Side-chain swaps in a minibinder against a Nudix hydrolase domain protein

The target, a Nudix hydrolase domain-containing protein from Pseudomonadota: MDFTGAKAALFCGTGILTYLRDDLPGLPWPGHWDLPGGEREGGEGPVECLLREVQEEFGLALSPDRLVWQQSFPAMTDPSRKAEFFAGWLTPADIASIRFGDEGQRWEVMPVPTFLDHGKVVPDLQRRVSLALADPAVAAVLTGPAV

The starting design, a 70-residue minibinder: QSSAASEEAAERFEQLFSIFPKAMRLLEEEEDESDDDEGSEKVREAVEALREFMDSIMERMEKAREEASK

Computed backbone of the complex, before any changes:
């Protein structure tokens, strides 16, 4: 599968794991809130890409079973190519284990309503999270078992 | 049932009632960016699913209130 990178909405309760991009001139979207993920390396698949980036950025070694939804979207830097977007879950123990890397100013488990209303999120991420939330498996992460 | 658990449940419901309407609004506002019939159908289906989740949450709350009143 040809893809440029992967990102994920990783929910903990009704919060979402985010990080604040470095505020340096010349970087794309400086000082914007972003989601875990990054560019593809080598011949890795989308899940491998996402989990590698989460480990590098947050020090979390997640099982693929944590990812409950995936969709391809046009890549932001090249719309003729694809980027993969996942949704999944974290536990409070995962959050407590985070060791944040050197890229970015800080991380935060942001309330999902705050994230959806936020004025400085990397483009398209709020729409992608909203689409993910419409999936029953994703909604169940936030609401608990279906009624 | 501790007061901490009850407080967490109340915060969760409050957040859920904020989350799903915001998601619906975002998808409805951005629908015009898709010229693709497949994209529009996906957005419409997503909005309907979000509305159904809200209805389900409301039903869960009503049942919980009925149990508490016995």
């Amino acid at each position: 599968m040809d893809f440029t990178g992967a990102k994920a909405a990783l929910f903990c309760g009704t919060g979402i794991l985010t990080y604040l991009r470095d505020d340096l001139p010349g970087l794309p979207w400086p000082g914007h809130w972003d989601l875990p993920g990054g560019e593809r390396e080598g011949g890795e698949g989308p899940v491998e890409c996402l989990l590698r980036e989460v480990q590098e950025e947050f020090g979390l070694a997640l099982s693929p079973d944590r990812l409950v939804w995936q969709q391809s979207f046009p890549a932001m830097t090249d719309p003729s190519r694809k980027a993969e977007f996942f949704a999944g879950w974290l536990t409070p123990a995962d959050i407590a284990s985070i060791r944040f890397g050197d890229e970015g100013q800080r991380w935060e488990v942001m309330p999902v309503p705050t994230f959806l209303d936020h004025g400085k999120v990397v483009p398209d991420l709020q729409r992608r999270v909203s689409l993910a939330l419409a999936d029953p498996a994703v909604a169940a992460v936030l609401t608990g078992p279906a009624v | 049932q501790s007061s901490a658990a009850s407080e967490e449940a109340a915060e969760r419901f409050e957040q859920l009632f904020s989350i799903f309407p915001k998601a619906m609004r975002l998808l409805e506002e951005e629908e015009d960016e898709s010229d693709d019939d497949e994209g529009s159908e996906k957005v419409r289906e997503a909005v309907e699913a979000l509305r159904e989740f809200m209805d389900s949450i409301m039903e869960r709350m009503e049942k919980a209130r009925e149990e508490a009143s016995k």

The site is mostly helical. Binder helix 1 runs past target residues L142, T143 and T14, over P113, L116 and D117, and on to Q126, R127, S130 and L131. Helix 2 covers target L133 through P136, along with A139. Nothing here is measured: every structure and every outcome is a computed prediction.

Each step makes a few swaps in the best design so far, which I call the parent. Swaps always refer to binder residues.

Step 1 is F20Y with L27F, and predicted affinity drops sharply. In the parent, F20 rests against target A139, and L27 against target S130 and L131, both from helix 1. The variant has no reliable bound pose, so there are no new contacts to read. A hydroxyl at 20 or a rigid ring at 27 could crowd the interface, but the pair doesn't tell us which matters.

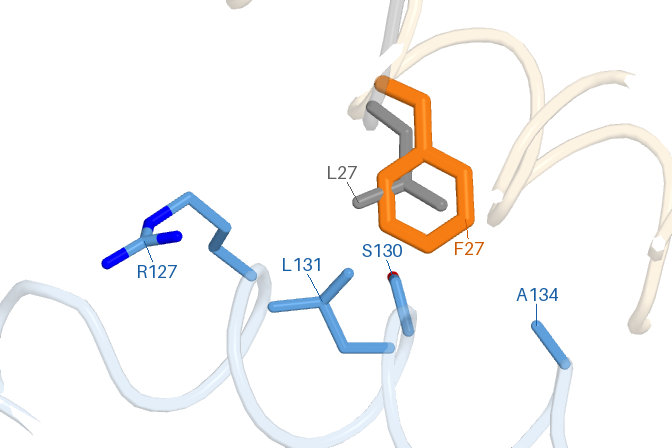
L27F beside target R127, S130, L131 and A134, with the old side chain in gray, the new one in orange and the target in blue. Only one of the repeated predictions is pictured each time, with dashes for its possible hydrogen bonds; some don't hold up in repeat predictions, and the text doesn't count them.

After K42E and F53R in step 2, the binder is predicted to hold on about as tightly as the parent. Both sit in helix 2. K42 only grazes target Q71, whereas E42 hydrogen-bonds to it. F53 spreads over target A134, D135, P136 and A139, and R53 keeps only A139. The new bond may offset the lost packing, or neither may matter much. The parent stays.

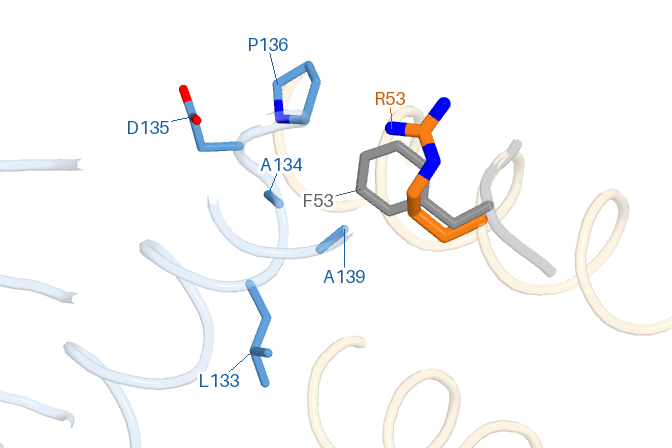
F53R with target L133, A134, D135, P136 and A139.

So here's the deal with step 3, Q1P plus L27M: it is predicted to bind far worse. Q1 is at the binder's loose end and has no lasting contact with the target, while L27 sits on target S130 and L131. No dependable pose emerges for the variant. Trading a branched leucine for a floppier methionine is the more obvious suspect, though the proline can't be cleared.

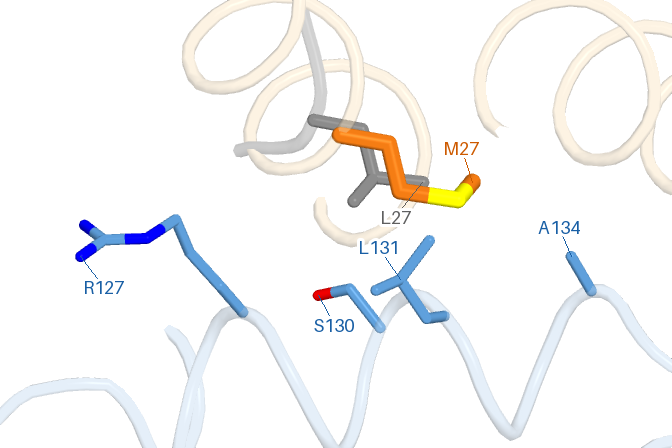
L27M near target R127, S130, L131 and A134.

Incorporating A4E, Q15I and A64L in step 4 is expected to boost affinity. I15, in helix 1, lies against target T14 and P113 just as Q15 does, but offers a fully nonpolar surface, which plausibly suits a threonine methyl and a proline ring. Position 4 stays clear of the target, L64 just brushes target V147, and binder F20 eases off target A139. No single swap can take the credit, and all three go into the new parent.

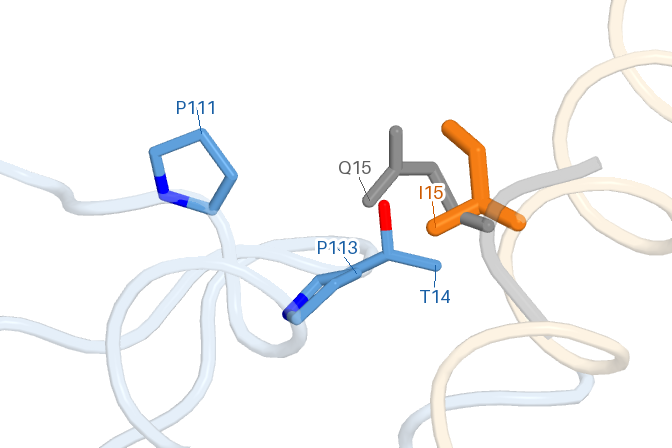
Q15I with target T14, P111 and P113.

Step 5 puts F13V and S18V against that parent, and the prediction is weaker binding. F13 lightly touches target T143, a contact the shorter valine loses. V18 meets target P113 as the serine does. Valine is a fairly poor helix former, so adding two to helix 1 may be a cost, as may removing the phenylalanine's bulk. Neither swap is kept.

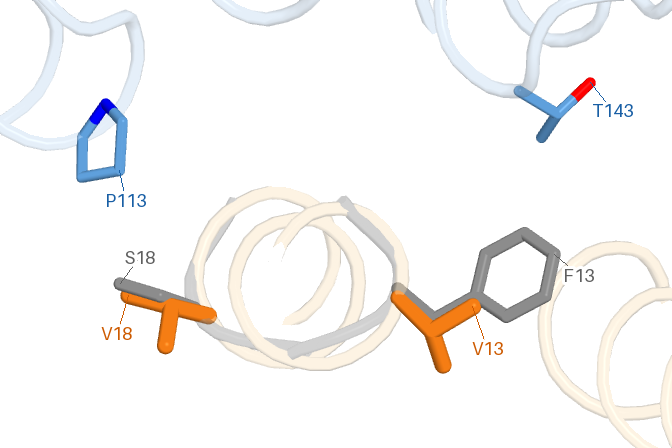
S18V and F13V with target P113 and T143.

For step 6, A10I with S18L, the affinity prediction is an improvement over the parent. Position 10 makes no regular target contact with either side chain, and position 18 stays on target P113. Leucine could cover the proline ring better than serine, and it favors a helix more than serine or valine does. That is inference, since the contact partners are unchanged and I10 might help indirectly. Both swaps carry forward.

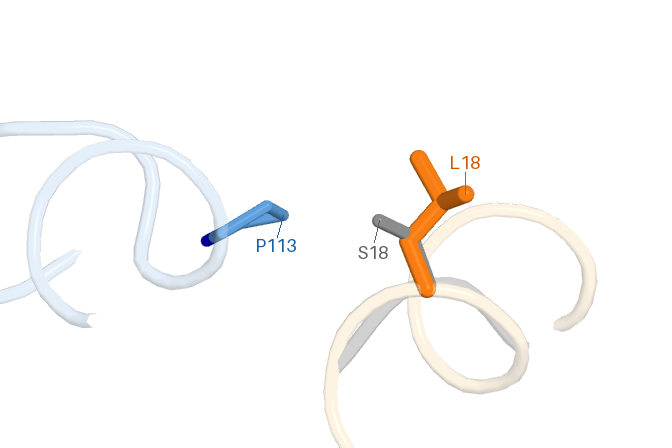
S18L beside target P113.

Predicted affinity after step 7, F20E and L27K, is greatly reduced. In the parent, F20 skims target L133 and A139, and L27 lies on target S130 and L131. The variant fails to settle into a trustworthy pose. Both swaps put a charge where a hydrophobic side chain faces uncharged target residues, and shedding water there is probably expensive. A lysine at 27 would also be near the like charge of target R127.

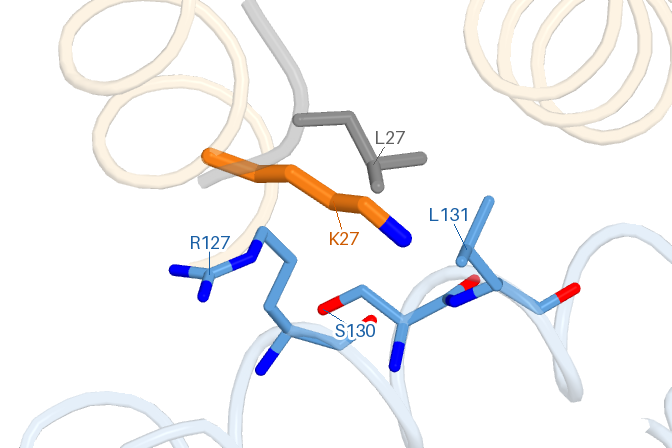
L27K laid onto the parent's pose, with target R127, S130 and L131.

With L18E and K22M in step 8, the modelled grip is about as tight as the parent's. E18 still leans on target P113. M22, a turn further along helix 1, keeps the lysine's packing against target P113, L116 and D117 but gives up the salt bridge to D117. Unless the swaps cancel out, that bridge looks dispensable and position 18 doesn't strictly need a hydrophobic residue. The parent is unchanged.

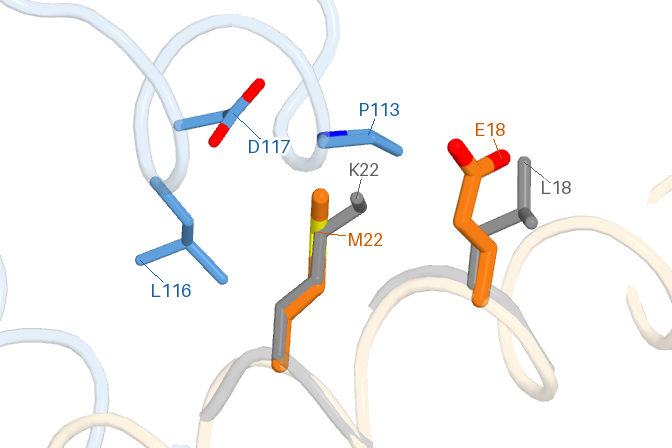
K22M and L18E with target P113, L116 and D117.

The step 9 variant, R12S with A49R, is predicted to bind the target worse. In this parent R12 reaches from helix 1 to lie along target T14 and T143 and hydrogen-bond to the T143 backbone. Serine manages only a faint touch on T14. On helix 2, R49 keeps the alanine's contact with target A134 and adds a bond to its backbone, plus packing on target P136. My reading is that these gains don't repay the loss of R12, although the larger residue at 49 could carry its own cost.

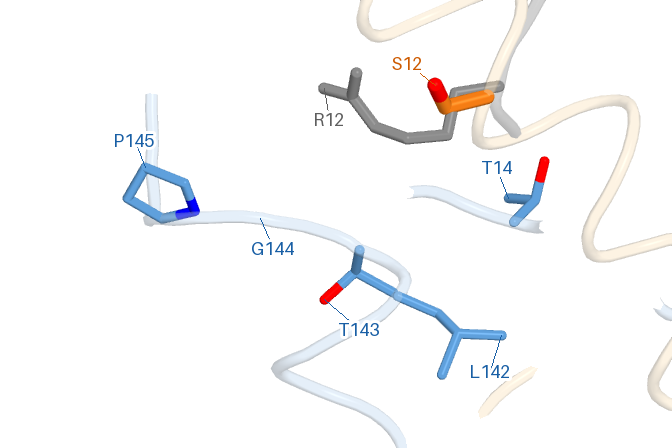
R12S with target T14, L142, T143, G144 and P145.

Bringing in R12Y, A46F and A49L for step 10 is expected to cut affinity severely. Tyrosine replaces the arginine that bonds to the target backbone, and the other swaps enlarge helix 2 alanines: A46 is just within reach of target L131 and A134, and A49 sits against A134. With no credible pose to inspect, I can only suggest that the bigger side chains prop helix 2 off the target, that the arginine is missed, or both.

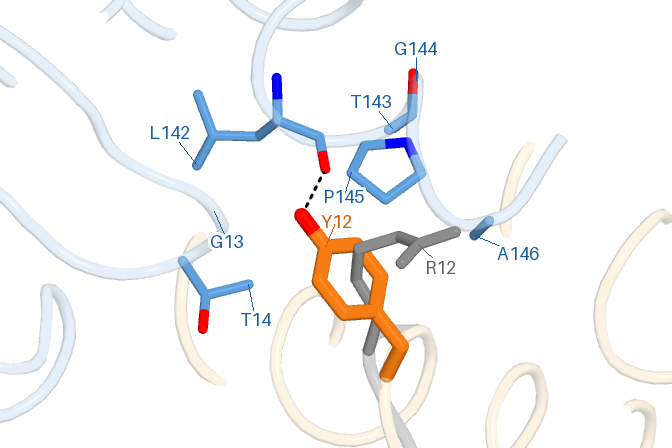
R12Y with target G13, T14 and L142 through A146.

Step 11, L16M with E30D, comes out equivalent to the parent in predicted binding. M16 takes over the leucine's contacts with target L142 and T143, as you might expect from a nonpolar side chain of similar size. D30, at the far end of helix 1, still touches target R127, but the shorter acid loses the salt bridge. That bridge seems to contribute little. The swaps are not carried forward.

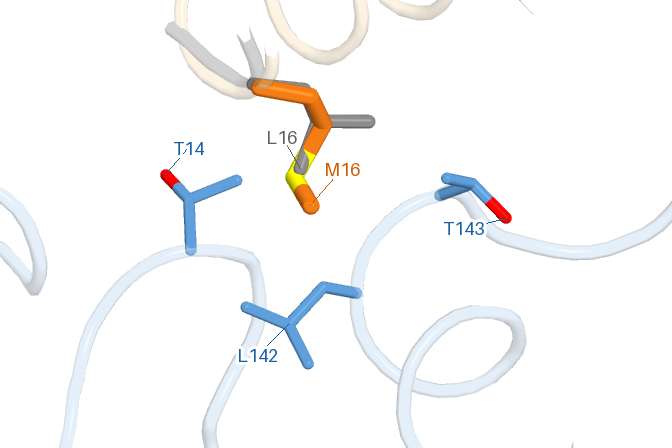
L16M with target T14, L142 and T143.

The computed verdict on step 12, E30L with G39E, is better affinity than the parent. L30 rests on target R127, presumably on the nonpolar stretch of its side chain, and binder E33 now supplies the salt bridge. So the arginine keeps an acidic partner and gains a hydrophobic neighbor. E39 stays off the target, but replacing a glycine may steady helix 2, and either swap could be behind the gain. This variant becomes the parent.

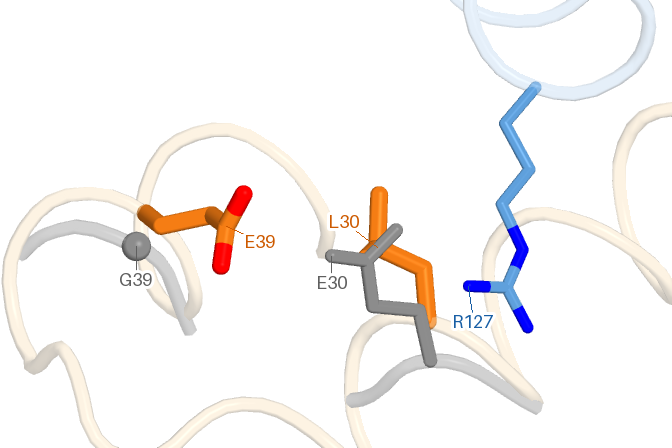
E30L and G39E, with target R127.

Step 13 is S40G with R60M, and predicted affinity falls steeply. Both are in helix 2. S40 has no persistent target contact, while R60 hydrogen-bonds to the backbone of target P145, near the end of the target chain. The variant's pose is too uncertain to interpret. Methionine cannot make that bond and glycine tends to loosen a helix, so either could be responsible.

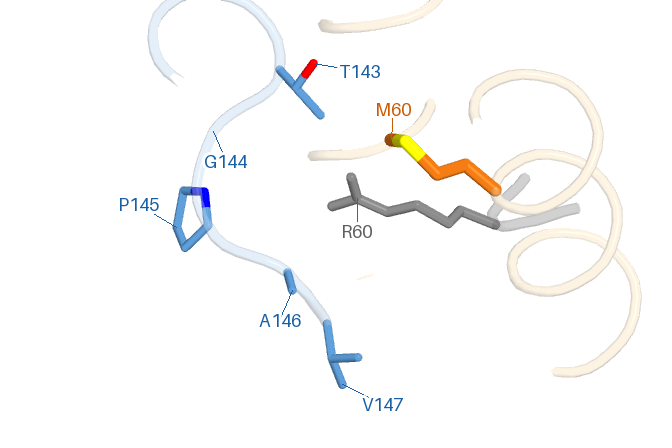
R60M laid onto the parent's pose, with target T143 through V147.

After L26I and S56E in step 14, the binder is expected to hold the target about as firmly as the parent does. In helix 1, L26 contacts target L116 and Q126, and I26 extends this to R127 and S130. Position 56 remains out of contact. Isoleucine appears to be an acceptable stand-in, but touching more residues brings no evident gain, and the parent stands.

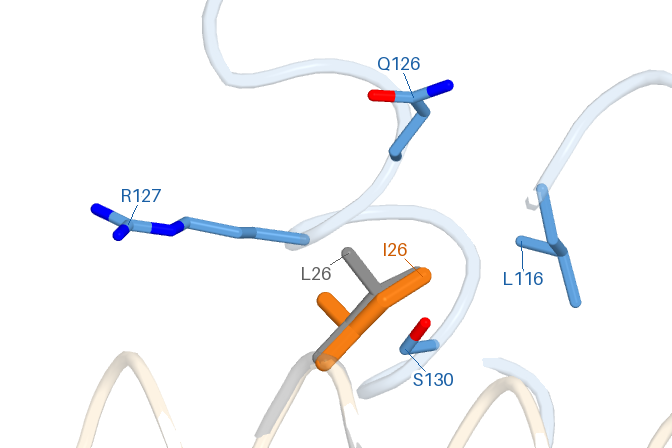
L26I with target L116, Q126, R127 and S130.

Here's how step 15 goes, combining L27M, K42E and F53R: the model has it binding worse. M27 keeps target S130 and L131 and adds R127. E42 again bonds to target Q71 and also touches L131. R53 holds target P136 and A139 but lets go of A134 and D135, and binder I19 slips off target T14. Since K42E with F53R is about neutral in step 2, suspicion falls on L27M, with the caveat that the parent has changed since then.

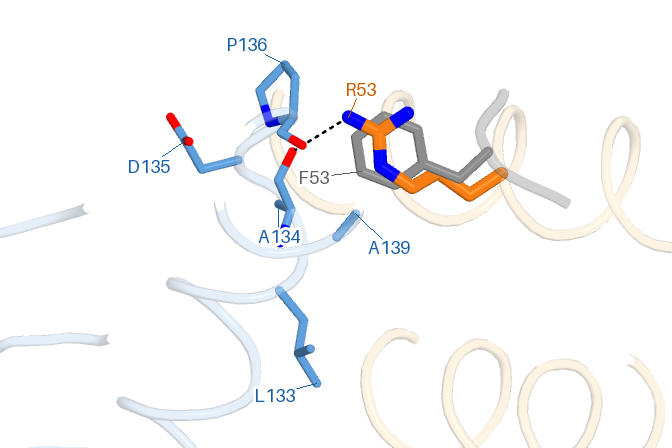
F53R against target L133, A134, D135, P136 and A139.

Adding I15K and L26Y in step 16 is predicted to reduce affinity. K15 keeps target T14 but loses P113. Y26 retains the leucine's partners, reaches target R127 and S130, and hydrogen-bonds to Q126 and the L116 backbone. Elsewhere, binder R12 picks up target G144, F20 meets L133, and E29 forms a salt bridge with R127. On helix 2, however, binder L50 leaves target L133, and F53 leaves A134 and D135. The tyrosine may be shifting the binder at the expense of helix 2, or the lysine may simply suit P113 poorly.

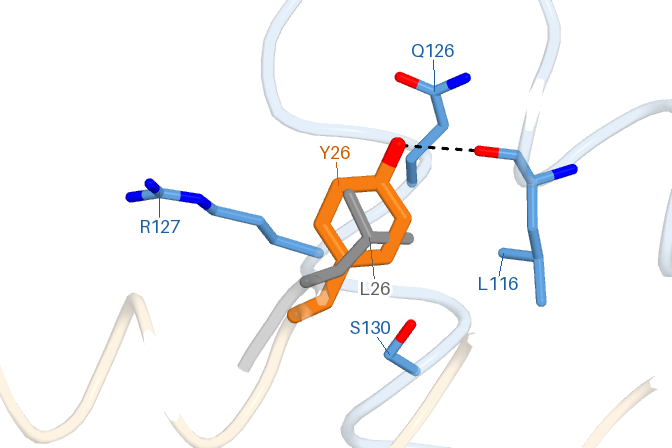
L26Y with target L116, Q126, R127 and S130.

Step 17 sets L16A and L27M against the parent, and modelled binding is weaker. Where L16 covers target L142 and T143, alanine hardly reaches T143. M27 keeps target S130 and L131 and adds A134. Binder I19 moves from target T14 to L142, and F20 settles on A139 and T143, as if filling the vacated space, while binder L30 loses target R127 and L50 loses L133. Lost bulk at 16 is a reasonable explanation, but L27M also appears only in variants predicted to bind worse.

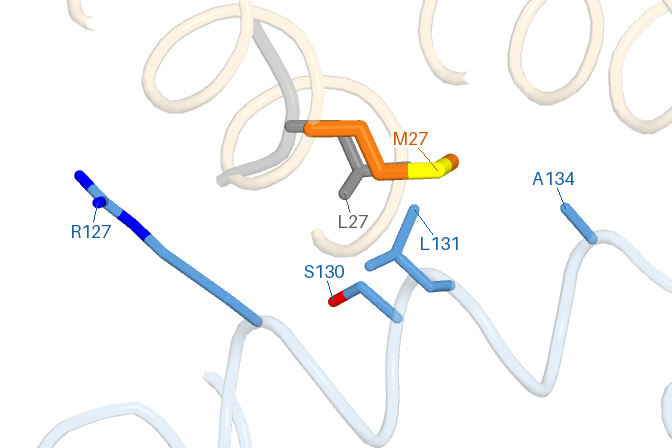
L27M with target R127, S130, L131 and A134.

The best design overall is the one from step 12, carrying A4E, A10I, Q15I, S18L, E30L, G39E and A64L. It is predicted to bind far better than the starting design, and its modelled interface is confident.

Its sequence: QSSEASEEAIERFEILFLIFPKAMRLLEELEDESDDDEESEKVREAVEALREFMDSIMERMEKLREEASK

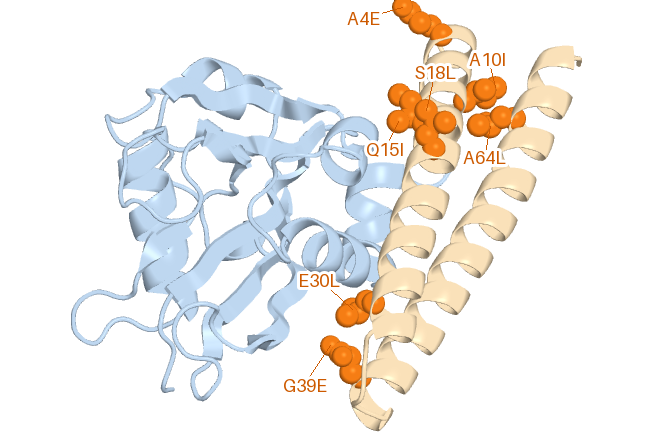
The whole final complex, with the target in pale blue, the binder in pale orange and side chains that differ from the start as orange spheres.

So what does this target want? The predictions favor a largely nonpolar face on binder helix 1, bearing in mind that no swap is tested alone. That means I15, L18 and I19 around target P113, and leucine or methionine at 16 against target L142 and T143. Further along they favor leucine or isoleucine at 26 on target L116 and Q126, and leucine at 27 on target S130 and L131. On helix 2, binder L50 and F53 cover the target patch from L133 to A139, although arginine at 53 is tolerated in one pairing.

The favored polar contacts lie toward the ends of the interface. Binder R12 and R60 bond to the target backbone, at L142 and P145 in the best design, and every variant lacking either arginine is predicted to bind worse. Target R127 is best served by binder L30 with E33 nearby. The salt bridge from binder K22 to target D117 looks optional.

The predictions argue against replacing L27, putting charge at 15 or 20, shrinking 13 or 16, enlarging 46 and 49, and adding valine or glycine to the helices. They also give no reason to chase extra hydrogen bonds, as with Y26 or R49, when existing packing is lost along the way.